# Fitting a minibinder to a Polyangium immunity protein

A tyrosine sits between a histidine and a threonine in one helix of our target, an immunity protein 63 domain-containing protein from Polyangium. Across this patch lies the second helix of an 86-residue minibinder.

Target sequence: MDGSIVARLRALVEEGKGETIGTARFFPLVTLDSGARVGLDGEGRFVLARAEGDTIVVYTAEDAHVFHEVLEWKRSLFDDTLEDAARALGLSAVEVSFAFPVSGIVRAVLAKNMHYTTRLALAWLRPSELRDVQDDLRRVAEDRQLPTTLRDFAQRLLVP

Starting binder: MTEEEALEKFMEVGEKFVKTVGSKGRVEAKDALYNAFYEFLAGEKEKARKEISDFVEKYPEVFKDFDVENLKDELEEVVEEYLENQ

This is the structural model for those sequences.
């Protein structure tokens, strides 16, 4: 996350802006269909606030799978919604959307090797993200237990 | 009918199953249905039906009045019709 974004979020915390969930400050950006909310904490980390309970999960590679519901959105709509919310906080929309951990979420979902969520993950990838997931795409393309449509899709996303 | 069209029909039959679990289990319910679809296609009928039952057991209060056996029968029929017309 860019240092100017972190500085802006800290200023918002000092102004008393955002929500308090447990001990964390939370700035919601996208509300998912379940009521879970993707947002930023006061340190500029992406977090998921669950719909029930007073819990926040900070994005890490180990917990990336927790964010899988974002993949049910059309990617362009998710990006536009995230960017609009970032602008409303006075943040650089491009920097926030570029920092969102799409590759990490996709990798975590592909590692689970489930048919529905694999389909969603493949559809979410953009050209700039493909280099980060080549090993995972190759594995999907070669997995004979997956349907031909998914294997062909993954094959088309491999870069030479 | 294509495999993709059969899957769409399968998911239409499974719509009540997905709605019953609600938004908290929606993604996982769809994974269960998708996995069952391809297991039925592979002729693994018992495995496919178990996939549905295993999901229901995670949410026993949610599915207490839901006719799971009828759903499994309807889902199986979608795939059998597809295979008969190949």
């Amino acid at each position: 996350m860019d240092g100017s974004i972190v500085a802006r979020l800290r200023a918002l915390v000092e102004e008393g802006k955002g929500e308090t969930i447990g001990t964390a400050r939370f700035f919601p950006l996208v509300t998912l269909d379940s009521g879970a909310r993707v947002g930023l904490d006061g340190e500029g980390r992406f977090v998921l606030a669950r719909a029930e309970g007073d819990t926040i999960v900070v994005y890490t590679a180990e917990d990336a799978h927790v964010f899988h519901e974002v993949l049910e959105w059309k990617r362009s709509l998710f990006d536009d919604t995230l960017e609009d919310a970032a602008r409303a906080l006075g943040l650089s929309a491009v920097e926030v959307s570029f920092a969102f951990p799409v590759s990490g979420i996709v990798r975590a979902v592909l590692a689970k090797n489930m048919h529905y969520t694999t389909r969603l993950a493949l559809a979410w990838l953009r050209p700039s993200e493909l280099r980060d997931v080549q090993d995972d795409l190759r594995r999907v393309a070669e997995d004979r237990q997956l349907p031909t449509t998914l294997r062909d899709f993954a094959q088309r996303l491999l870069v030479p | 009918m294509t495999e993709e069209e059969a899957l769409e029909k399968f998911m239409e039959v499974g719509e009540k199953f997905v709605k019953t679990v609600g938004s908290k289990g929606r993604v996982e319910a769809k994974d269960a249905l998708y996995n069952a679809f391809y297991e039925f296609l592979a002729g693994e009928k018992e495995k496919a039906r178990k996939e549905i039952s295993d999901f229901v057991e995670k949410y026993p209060e949610v599915f207490k009045d839901f006719d799971v056996e009828n759903l499994k029968d309807e889902l199986e029929e979608v795939v059998e019709e597809y295979l008969e017309n190949q």

Every structure and effect described here comes from a computer prediction, not a measurement. Each round makes substitutions in the baseline, the best binder so far, and is judged against it.

## The edges of the site

Round 1 tries S23K, replacing a serine in the binder's second helix that rests against the target's loop residue S34. Carrying S23K, the binder is predicted to attach less firmly. The lysine lies against the target's D33 instead, without forming a salt bridge, so it may simply be too long for this spot. The serine stays.

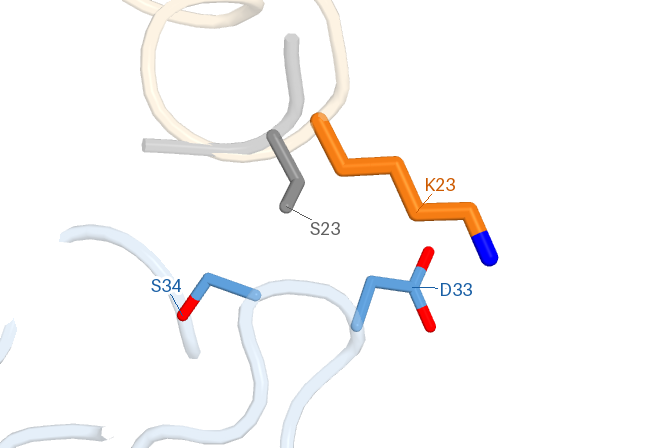
S23K near target residues D33 and S34, with the old side chain in gray, the new one in orange and the target in blue. Only one of the repeated predictions is pictured each time, with dashes for its possible hydrogen bonds; only those that persist from model to model count as bonds in the text.

Round 2 makes E4A in the binder's first helix, where the glutamate forms a salt bridge with the target's R119. With E4A present, the modelled hold stays about the same. Alanine has no lasting contact with the target, which suggests that the bridge contributes little. The baseline is unchanged.

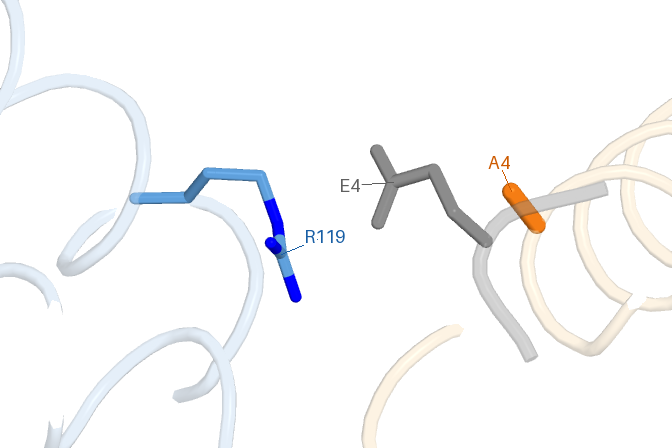
E4A beside the target's R119.

## Along the second helix

Round 3 brings us to K24H and N35F. The binder's K24 lies against the target's E52 and pairs with its charge, while N35 hydrogen bonds to the backbone of the target's H115. Together, the substitutions hurt predicted binding badly, and the variant has no reliable placement on the target. Neither can be blamed alone, and both are dropped.

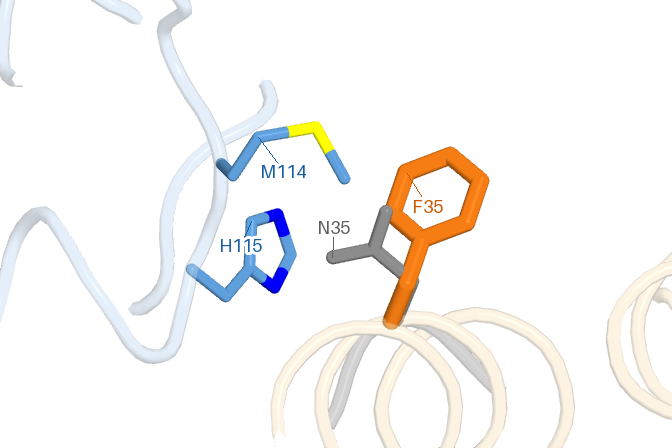
N35F overlaid on the baseline pose, near target residues M114 and H115.

Round 4 tests D31S. This binder aspartate nestles against the target's M114 and T117, hydrogen bonding to the T117 side chain and the backbone of Y116 and T117. The D31S variant is expected to be less able to bind. Serine only grazes those residues, and the binder's N35 loses its backbone bond too. Serine is probably too short to replace a carboxylate that accepts several hydrogen bonds, so D31 remains.

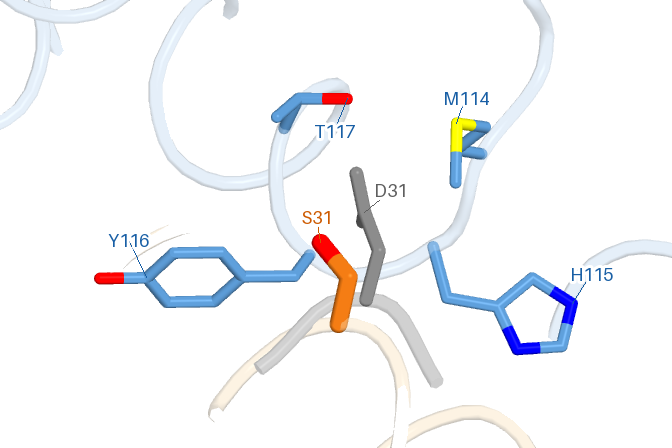
D31S with target residues M114, H115, Y116 and T117.

Round 5 combines V27I and E28D. The binder's V27 sits against the target's H68, E72 and Y116, while E28 just brushes H68. Carrying both substitutions, the binder is predicted to attach more firmly. Isoleucine keeps the valine's contacts and adds the target's E69, and D28 forms a salt bridge with the target's K112, although the binder's Y34 slips off the target's R119. Fuller packing, the new charge pair or both could be responsible. This variant becomes the baseline.

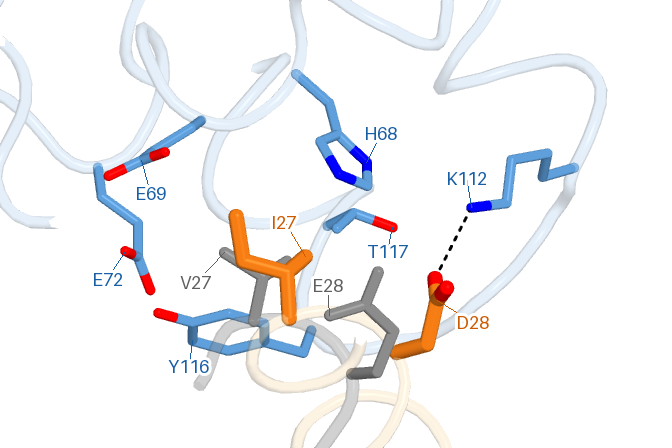
V27I and E28D among target residues H68, E69, E72, K112 and Y116.

Round 6 tries I27N, replacing the isoleucine that now lies against the target's H68, E69, E72 and Y116. With I27N present, the predicted hold loosens sharply, and no dependable binding position emerges. Asparagine is similar in size but polar, so this spot seems to need a hydrocarbon surface despite the surrounding charges. I27 stays.

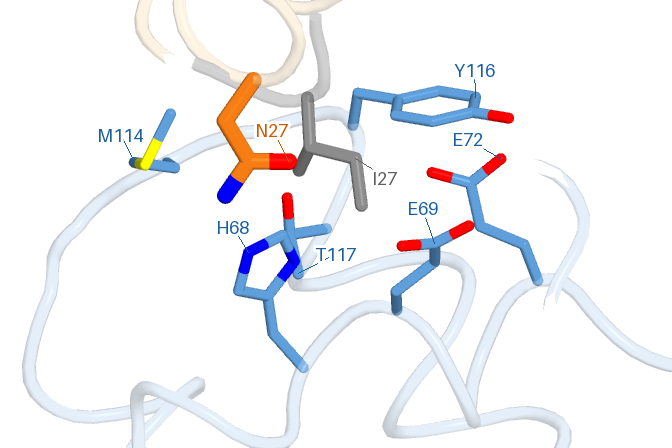
I27N near target residues H68, E69, E72 and Y116.

Round 7 turns to I27L, which puts an isomer against those same target residues. It hurts predicted binding. Leucine still meets the target's H68, E69 and E72, but touches T117 in place of Y116. Valine and isoleucine both branch at the first side-chain carbon and both reach Y116, so shape probably matters as well as greasiness. The baseline keeps isoleucine.

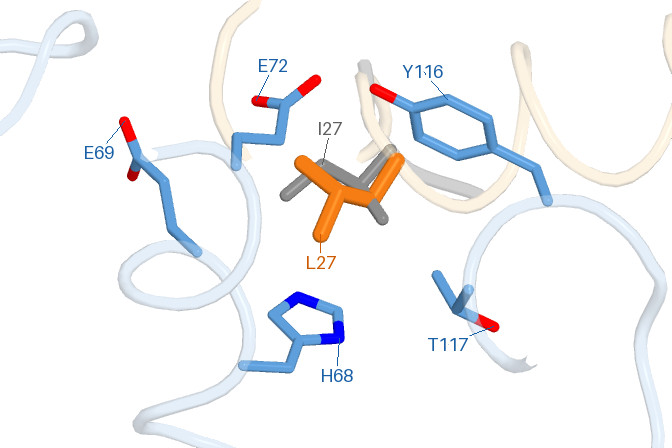
I27L among target residues H68, E69, E72, Y116 and T117.

Round 8 makes N35I. In the baseline, this binder asparagine rests on the target's M114 and H115 and bonds to the H115 backbone. The N35I variant is expected to be far less able to bind. Isoleucine still touches H115, but its side chain cannot hydrogen bond, and other contacts shift. The binder's D28 loses the target's K112, and D31 gives up its bonds to T117 while gaining one to the H115 backbone. N35 likely helps hold the helix in register, and it is retained.

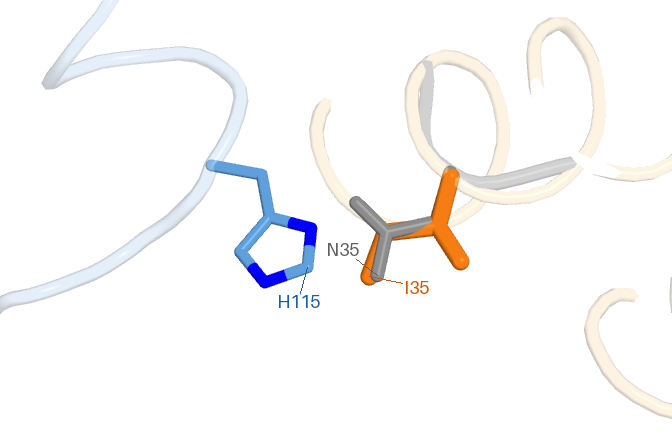
N35I beside the target's H115, with the earlier binder overlaid on the new pose.

## The third helix and the central patch

Round 9 tests E51F in the binder's third helix, where the glutamate only skims the target's loop residue M114. Carrying E51F, the binder is predicted to attach more firmly. The phenylalanine settles against M114, and an aromatic ring is plausibly a better partner than a carboxylate for that nonpolar, sulfur-containing side chain. F51 joins I27 and D28 in the baseline.

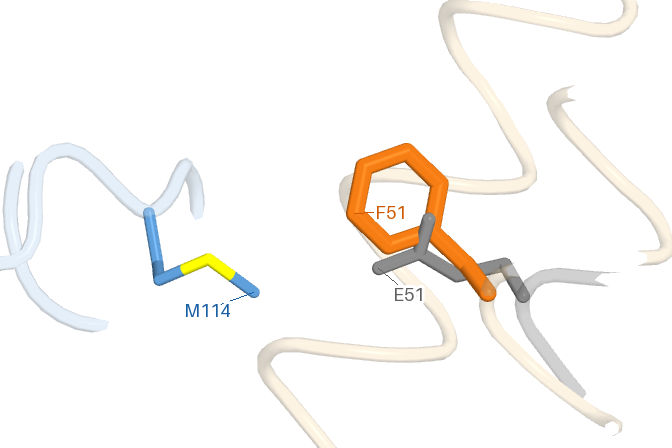
E51F next to the target's M114.

Round 10 tries I27K at the binder position facing the target's H68, E69, E72 and Y116. With I27K present, the modelled hold loosens drastically, leaving no trustworthy pose. Nearby glutamates might seem to invite a lysine, but a long, charged chain probably cannot supply the compact packing of isoleucine. It is discarded.

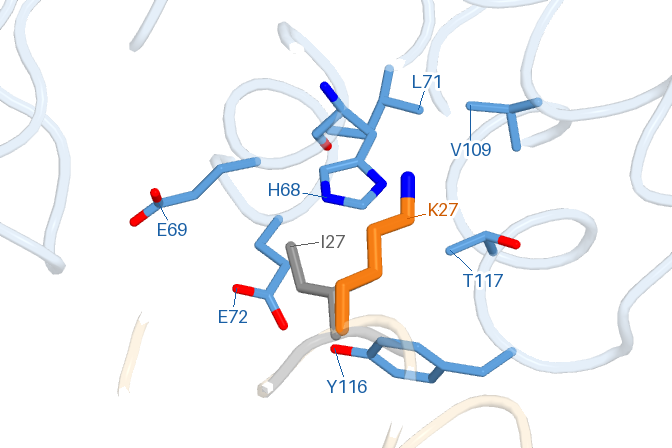
I27K overlaid on the baseline pose, near target residues H68, E69, E72 and Y116.

## Both ends of the second helix

Round 11 brings up S23A and Y38F. The binder's S23 touches the target's S34, and Y38 lies against the target's H115 and P147. The pair makes little difference to predicted binding. Each replacement removes a hydroxyl and keeps the same partners, suggesting that these positions contribute mainly through shape. Neither is adopted.

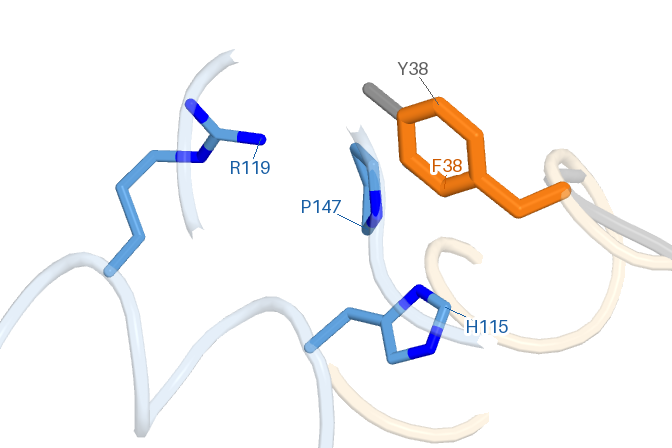
Y38F, from the paired variant, near target residues H115, R119 and P147.

Round 12 takes Y38F alone, again changing the binder ring that meets the target's H115 and P147. This variant is expected to be about as able to bind as the baseline. Phenylalanine preserves both contacts, so the hydroxyl looks dispensable, and by comparison with round 11, S23A also appears neutral. The baseline keeps Y38.

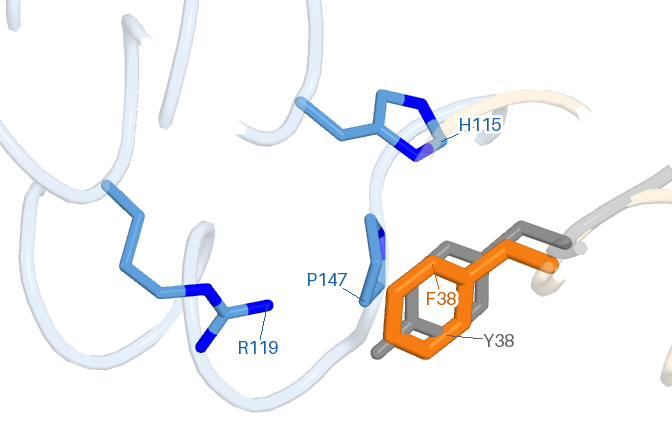
Y38F on its own, near target residues H115, R119 and P147.

## Between Y116 and Q145

Round 13 repeats I27N, now in a binder containing F51, with I27 still lying against the target's H68, E69, E72 and Y116. Carrying I27N, the binder is predicted to attach far less firmly, and again its placement is unresolved. The added packing on the target's M114 apparently cannot compensate for a polar residue here. I27 remains.

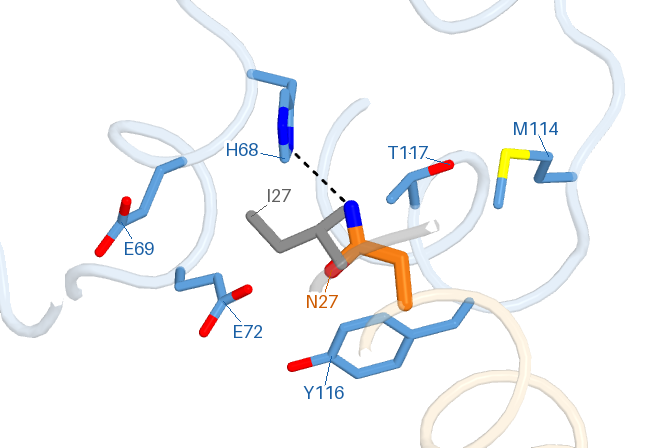
I27N in the binder containing F51, near target residues H68, E69, E72 and Y116.

Round 14 makes A32V, at a second-helix alanine that hardly reaches the target's M114. With A32V present, the computed hold is essentially unchanged. Valine makes the same glancing contact, so its extra bulk seems to add no useful packing. It is not carried forward.

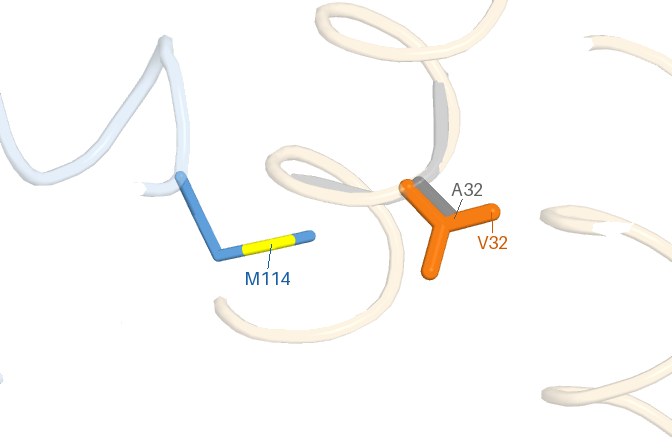
A32V beside the target's M114.

Round 15 looks at E39Y, where the binder's glutamate lightly brushes the target's loop residue Q145. Predicted binding stays about level. Tyrosine does gain a hydrogen bond to Q145, but at the rim such a bond may merely replace one made with water. The baseline stands.

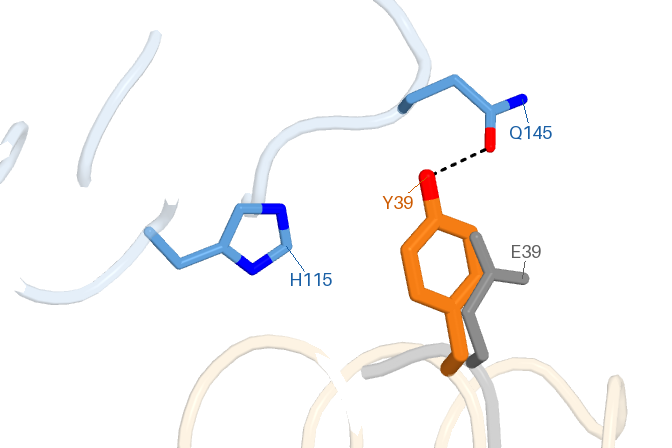
E39Y near target residues H115 and Q145.

Round 16 tests D31A. The binder's aspartate still touches the target's M114 and T117 and hydrogen bonds to Y116 and T117, and in this baseline it also forms a salt bridge with the target's K112. The D31A variant is expected to be much less able to bind. Alanine scarcely meets M114 and Y116, while the binder's D28 loses K112 and N35 loses M114 and its backbone bond to H115. New salt bridges from the binder's K24 and R26 to the target's E52 and D33 do not make up for this. As with serine, losing the carboxylate seems to unsettle its neighbors, so D31 stays.

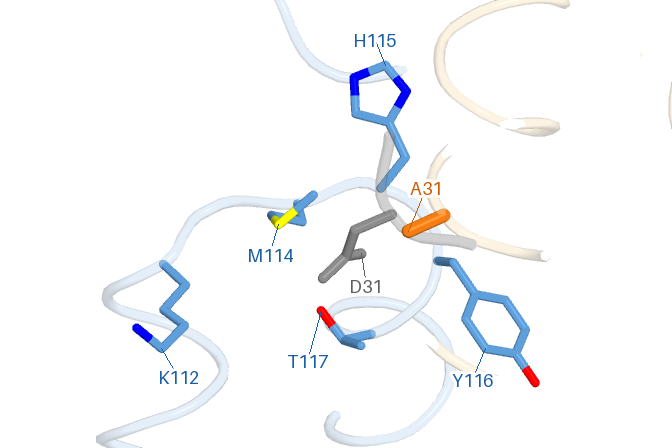
D31A with target residues K112, M114, H115, Y116 and T117.

## The whole interface

The best design is the round 9 baseline, carrying V27I, E28D and E51F. It is predicted to bind far better than the starting binder, and its interface is modelled with confidence.

Final binder: MTEEEALEKFMEVGEKFVKTVGSKGRIDAKDALYNAFYEFLAGEKEKARKFISDFVEKYPEVFKDFDVENLKDELEEVVEEYLENQ

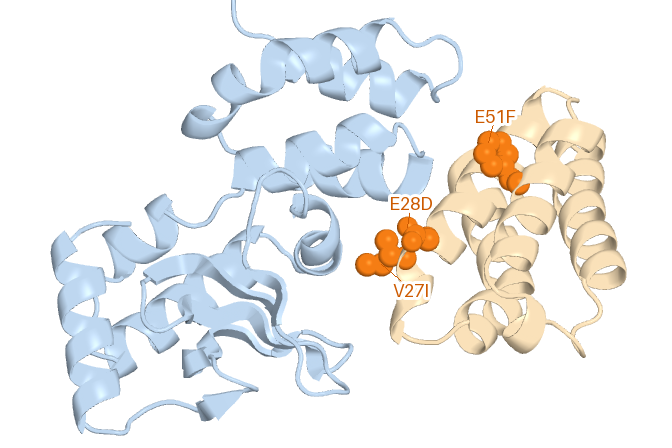
The final complex, with the target in pale blue, the binder in pale orange and the substituted side chains as orange spheres.

The predictions favor a helix anchored through binder positions 27, 31 and 35. Position 27 wants a hydrophobic side chain branched close to the backbone, with isoleucine fitting among the target's H68, E69, E72 and Y116. Position 31 wants aspartate to bond with the target's Y116 backbone and T117, and position 35 wants asparagine for the H115 backbone. A phenylalanine at binder position 51 adds packing on the target's M114.

Around that core, the binder's D28 pairs with the target's K112, R26 with E69 and E72, and K30 with E72, while the binder's Y34 rests on the target's H115 and Y116. None of these was tested alone. Binder position 38 accepts either tyrosine or phenylalanine, and positions 4, 32 and 39 tolerate the changes tried.

The predictions favor keeping position 23 small, and avoiding asparagine, lysine or leucine at 27, serine or alanine at 31, and a hydrophobic replacement such as isoleucine at 35.